The target is a PH domain-containing protein from Sphingomonadaceae.

Target sequence: MASDLFTFICEYEGGTYVSQVLAIDHEKALVEWATLLRKEQPIEGASDHIAQAACDELYSHIVPLTGLTGVWCWSATVMDELALVNIVRSAQPS

Starting nanobody, numbered sequentially like the target: QVQLVESGGGLVQAGGSLRLSCAASGSIANALRMGWYRQAPGKQRELVAAIDMEDYIPYADSVKGRFTLSRDNAKNTVYLQMNSLKPEDTAVYYCNVELPRAYWGQGTQVTVSS

In silico complex, binder last:
């Protein structure tokens, strides 16, 4: 099964953080994104906490956006603030 | 701005029941997720149960089968029915609503005596 490209648009405490991962599906993409957060630490003070939530079964449900294809929402409250993430299956260069 | 007010906490003996309520000052119908966290003395705040936009309700393993989360959008209220309470359920319980930012209540104390 080929991987797809997923774009993560994360908003946390007024910042916007955009990154991409390759994964088989959007559920695996969330786990890959958590790995990327831990490695790159883009969200000062919060990257590890957001990554922990992204791998937690209590936060594991990813909501498809109504009326859209290839777009999902995931959220978690981390250190008392909302991490709001839109996940998009992106076109890949051929 | 949305204000959240918890009620229903108190002292109860093990095996008892309590029902927590969280009244919101505005509509919660479009919340991304809402539910309850708890924090026992000396521990980190933990998610107890939450409901999302698709009405999916995960529960912490420690409360599964004993606690039931529900909501009443007409009353802008989130509930947590807590049955078969144990001393380890003792904590401050906080209501949380994600509208597009996180809102928190002030917390309500639940104390379960043995």
């Amino acid at each position: 099964m080929a991987s797809d490209l997923f774009t993560f648009i994360c908003e946390y405490e007024g910042g916007t953080y955009v990154s991409q991962v390759l994964a088989i599906d959007h559920e695996k993409a969330l786990v890959e994104w958590a790995t990327l957060l831990r490695k790159e630490q883009p969200i000062e003070g919060a990257s590890d906490h957001i990554a922990q939530a992204a791998c937690d079964e209590l936060y594991s449900h990813i909501v498809p956006l109504t009326g859209l294809t290839g777009v999902w929402c995931w959220s978690a409250t981390v250190m008392d603030e909302l991490a709001l993430v839109n996940i998009v299956r992106s076109a890949q260069p051929s | 701005q949305v204000q959240l007010v918890e009620s229903g906490g108190g002292l109860v003996q093990a095996g008892g029941s309590l029902r927590l309520s969280c009244a919101a000052s505005g509509s919660i119908a479009n919340a991304l997720r809402m539910g309850w966290y708890r924090q026992a003395p000396g521990k980190q705040r933990e998610l107890v149960a939450a409901i999302d936009m698709e009405d999916y309700i995960p529960y912490a393993d420690s409360v599964k089968g004993r606690f039931t989360l529900s909501r009443d959008n007409a009353k802008n209220t989130v509930y947590l029915q807590m049955n078969s309470l144990k001393p380890e359920d003792t904590a401050v319980y906080y209501c949380n609503v994600e509208l597009p930012r996180a809102y928190w209540g002030q917390g309500t104390q639940v104390t379960v005596s043995s």

All structures and binding outcomes here are computed predictions, not measurements.

The first trial is L32F, in the binder's CDR1. By the model's reckoning, this variant binds about as well as the starting nanobody, which remains the working design. Leucine only grazes the target's strand residues C73, S75, L82 and L84, while phenylalanine settles against C73 and L84. An aromatic ring suits those nonpolar side chains, but the closer fit brings no clear predicted gain.

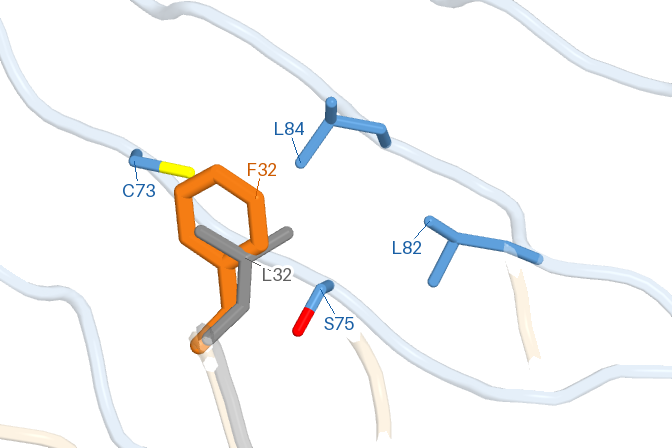
L32F beside target C73, S75, L82 and L84, with the old side chain in gray, the new one in orange and the target's residues in blue. Only one of the repeated predictions is pictured each time, with dashes for its possible hydrogen bonds; the text follows the consensus of the predictions, so the two can differ.

Next door is R33I, which looks like a far worse binder than the working design in the prediction. The arginine lies against the target's Y59 and hydrogen-bonds to the backbone of its S75. Isoleucine is shorter, and its side chain cannot donate that bond. The variant cannot be placed reliably on the target, so R33 stays.

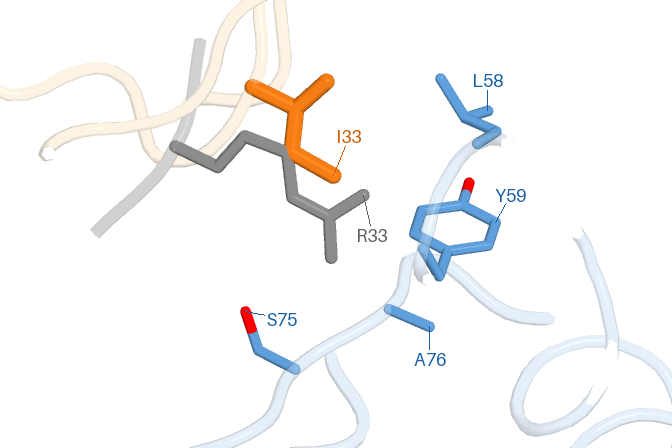
R33I near target L58, Y59, S75 and A76.

Y56H, in CDR2, is probably indistinguishable from the working design in computed binding. Both tyrosine and histidine rest against the target's loop residue H61. A smaller ring seems sufficient for this contact but offers no advantage, and the tyrosine is kept.

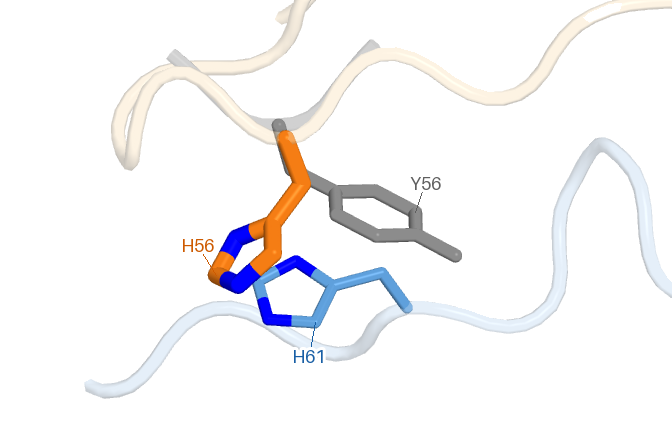
Y56H next to target H61.

By the model's reckoning, R33L is a much weaker binder than the working design. As with isoleucine, no dependable bound structure emerges. Leucine could in principle offer a greasy surface to the target's Y59, but it has no polar tip for the S75 backbone. Rearranging the hydrocarbon branch evidently does not replace what arginine supplies.

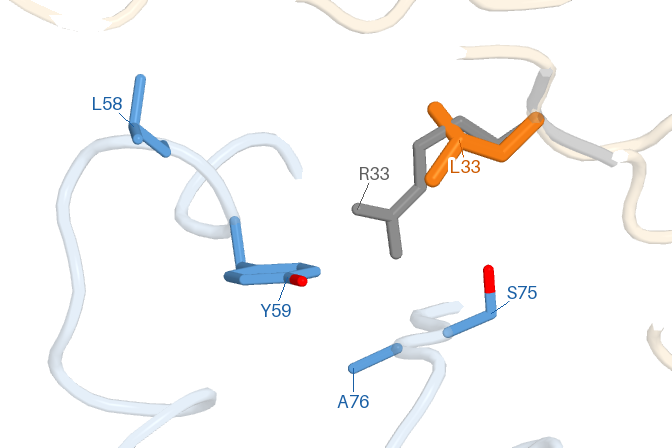
R33L laid onto the earlier design's pose, with target L58, Y59, S75 and A76.

The CDR3 variant A102Y looks far worse than the working design in predicted binding. Alanine's methyl group sits against the target's E81 and L82, whereas the tyrosine variant finds no convincing position on the target. The likely explanation is space: a spot that fits a methyl may have no room for a whole ring.

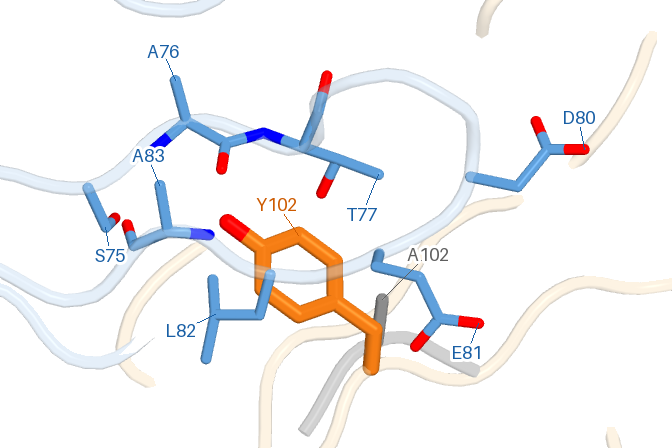
A102Y laid onto the earlier design's pose, with target residues including T77, D80, E81 and L82.

Y59H changes the binder's own Y59, in CDR2, and its predicted binding is probably no different from the working design's. Tyrosine and histidine each just brush L58 on the target's helix. With so little contact to gain or lose, an even result makes sense, and the substitution is not adopted.

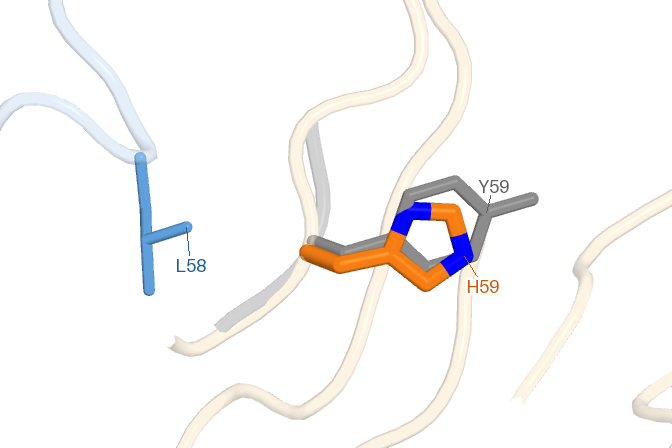
Binder Y59H near target L58.

At the same position, the model reckons Y59D a far weaker binder than the working design. The complex can no longer be predicted with confidence, and losing a faint touch on the target's L58 hardly explains that. Since histidine is tolerated, perhaps a ring helps support this part of the nanobody, or a negative charge is unwelcome near an already acidic target.

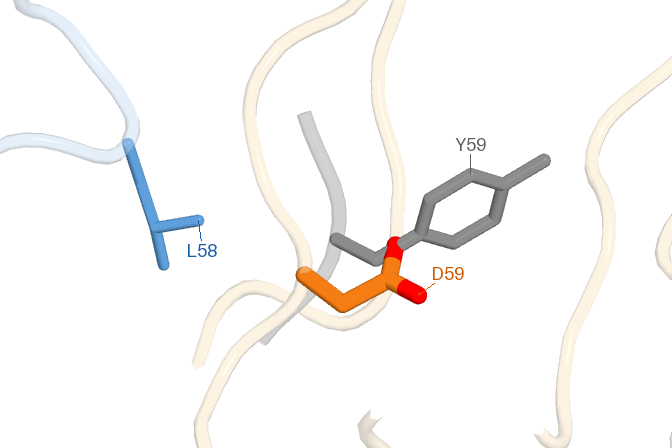
Binder Y59D laid onto the earlier design's pose, near target L58.

E98R, in CDR3, looks in the model like a much worse binder than the working design. The glutamate hydrogen-bonds to the target's S75 and T77, including the T77 backbone, and leans on L82. Arginine reverses the charge and puts a longer hydrogen-bond donor where an acceptor was. No trustworthy binding arrangement results, plausibly because that polar network cannot survive the swap.

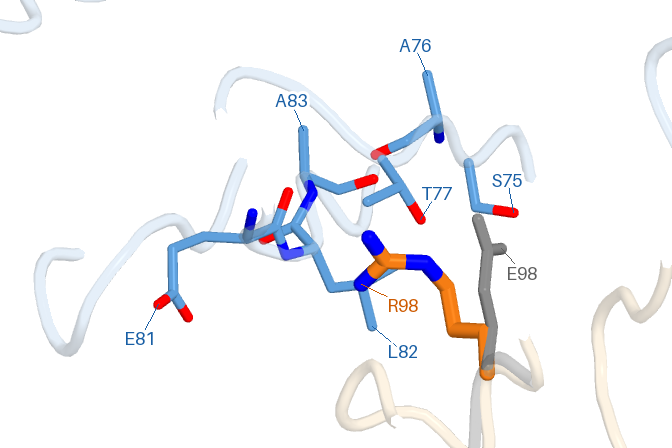
E98R laid onto the earlier design's pose, with target residues including S75, T77 and L82.

P58S, in CDR2, comes out of the calculation as probably level with the working design. Serine keeps proline's contact with the target's L58 and adds a hydrogen bond to that residue's backbone. Elsewhere, the binder's D52 gains contact with target V63, while its E54 loses a hydrogen bond to target H61. The gains and the loss may cancel, and proline stays.

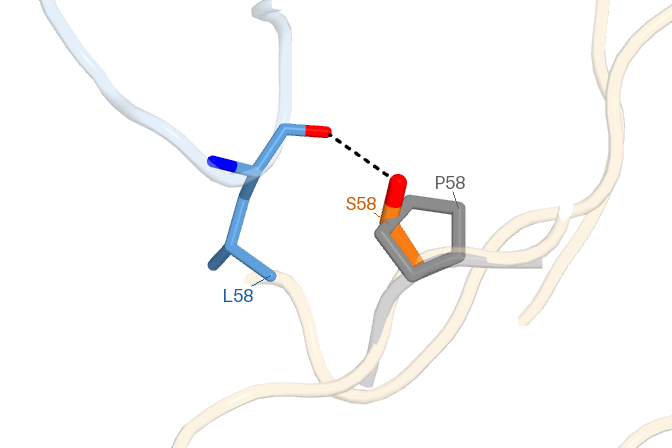
Binder P58S beside target L58.

By the model's reckoning, R33F binds far more weakly than the working design. A ring might seem a natural partner for the target's Y59, yet this variant also lacks a reliable bound structure. Isoleucine, leucine and phenylalanine differ in shape but all give up arginine's charge and its bond to the S75 backbone, which suggests that the polar end matters.

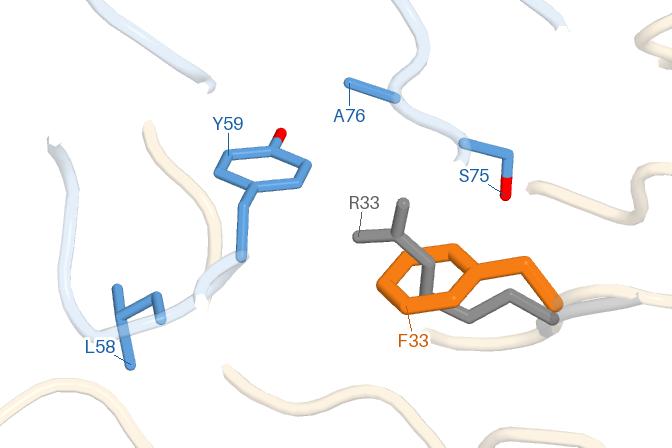
R33F laid onto the earlier design's pose, with target L58, Y59, S75 and A76.

The CDR2 variant D52N looks like neither a better nor a worse binder than the working design in the prediction. Asparagine preserves aspartate's hydrogen bond to the target's H61, so the charge appears dispensable here. The binder's A102 picks up contact with target T77, and its E54 loses the bond to H61. D52 is retained.

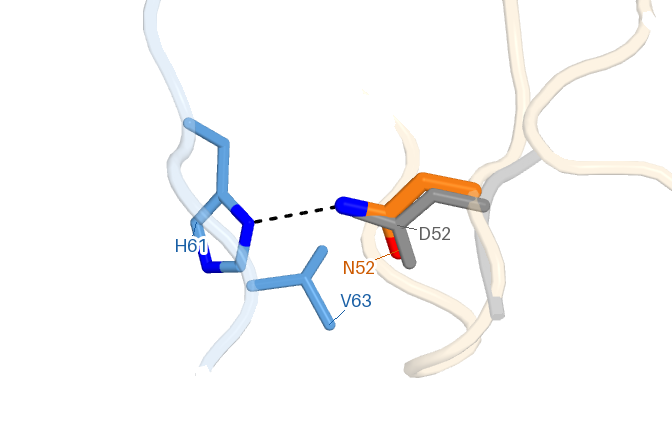
D52N with target H61 and V63.

L32Y is flagged as probably far tighter than the working design, a large predicted gain. Where leucine only skims the strand surface, tyrosine rests against the target's C73 and L84, and the binder's D52 also gains contact with target V63. Yet phenylalanine reaches the same partners without the benefit, and the D52 contact also appears in the neutral P58S trial. That points to tyrosine's hydroxyl, although it makes no identified hydrogen bond to the target, so the contacts leave the size of the gain unexplained. L32Y joins the working design.

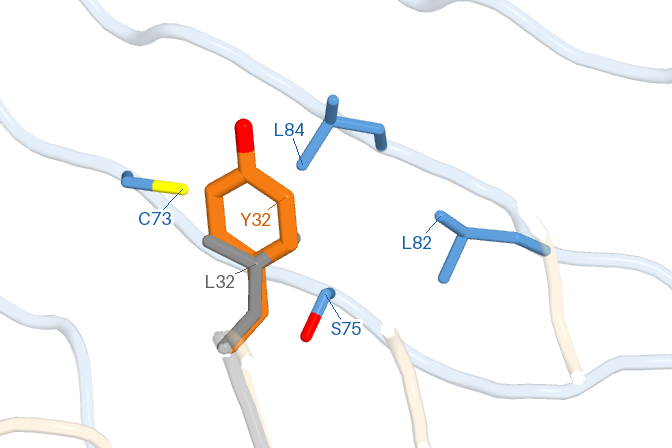
L32Y beside target C73, S75, L82 and L84.

By the model's reckoning, E54D, in CDR2, binds about as well as the updated working design. Glutamate hydrogen-bonds to the target's H61 and lies along H61, V63 and now P64. Aspartate, one carbon shorter, keeps all of this except P64. That extra reach seems to count for little, and E54 is left in place.

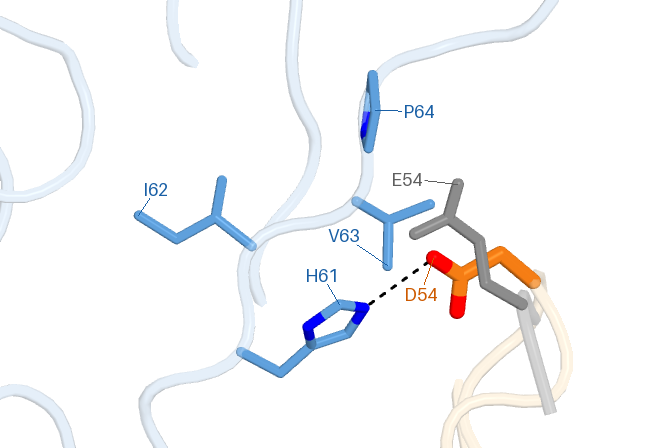
E54D along the target loop of H61, I62, V63 and P64.

E98M looks far worse than the working design in computed binding. Methionine could plausibly mimic the glutamate's contact with target A76 and L82, but not its hydrogen bonds to S75 and T77, and the model finds no credible complex. With both a positive and a neutral replacement faring badly, the carboxylate itself is probably what this strand needs.

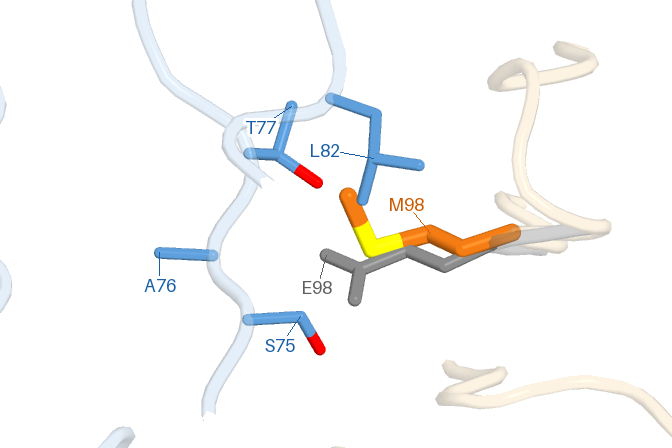
E98M with target S75, A76, T77 and L82.

P100R, in CDR3, is flagged as probably tighter than the working design by the prediction. Proline and arginine both make only glancing contact with the target's L82, so direct contacts do not account for the improvement. Removing proline may free the loop's backbone, or the positive charge may suit the target's acidic D80 and E81 from a distance, though no new salt bridge appears. P100R is carried forward alongside L32Y.

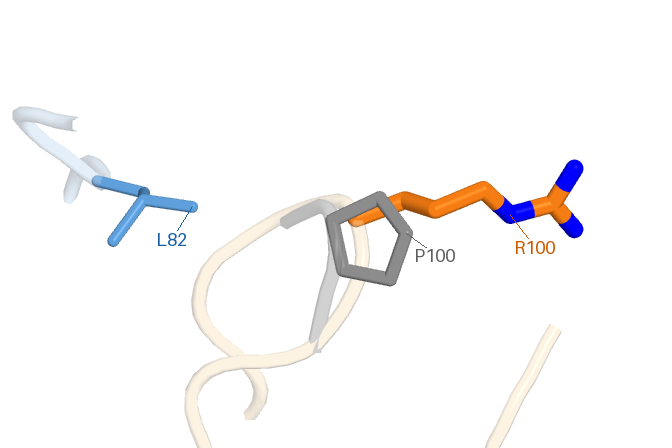
P100R near target L82.

By the model's reckoning, N96H, at the base of CDR3, is a weaker binder than the working design. Histidine keeps asparagine's hydrogen bond to the target's T77 and also presses against that residue, but the binder's A102 loses contact with target T77 and L82. The bulkier ring may nudge the loop away, costing more than it adds. N96 stays.

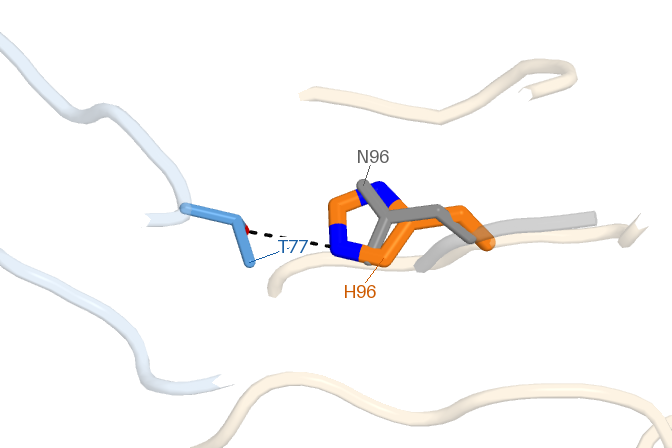
N96H beside target T77.

The best design overall is L32Y+P100R, predicted to bind far better than the starting nanobody and with a confidently modelled interface.

Final sequence: QVQLVESGGGLVQAGGSLRLSCAASGSIANAYRMGWYRQAPGKQRELVAAIDMEDYIPYADSVKGRFTLSRDNAKNTVYLQMNSLKPEDTAVYYCNVELRRAYWGQGTQVTVSS

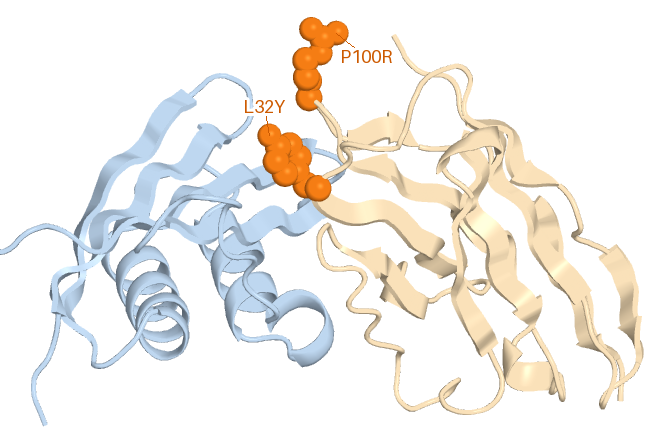
The whole final complex, with the target in pale blue, the binder in pale orange and the side chains that differ from the start as orange spheres.

Against this target, the predictions favor a binder that meets the strand around S75 and T77 with well-matched polar groups. That means arginine at binder position 33, reaching the S75 backbone while lying against target Y59, and glutamate at 98, bonding to S75 and T77. Close by, they favor compact residues: asparagine at 96 and alanine at 102. Tyrosine is the preferred cover for target C73 and L84 at position 32, and arginine is preferred to proline at 100.

The binder's framework also contributes in the model, though no trial tests it. Its Y37 hydrogen-bonds to target Y59, L47 rests on target L58 and Y59, R45 forms a salt bridge with target D80, and W104 lies against target T77 and D80. CDR2, facing target L58 and the loop around H61, is more forgiving, accepting D or N at 52, E or D at 54, Y or H at 56, and P or S at 58 when changed one at a time.

The predictions argue against hydrophobic replacements for R33, giving up the carboxylate at 98, bulky rings at 96 or 102, and aspartate at the binder's position 59.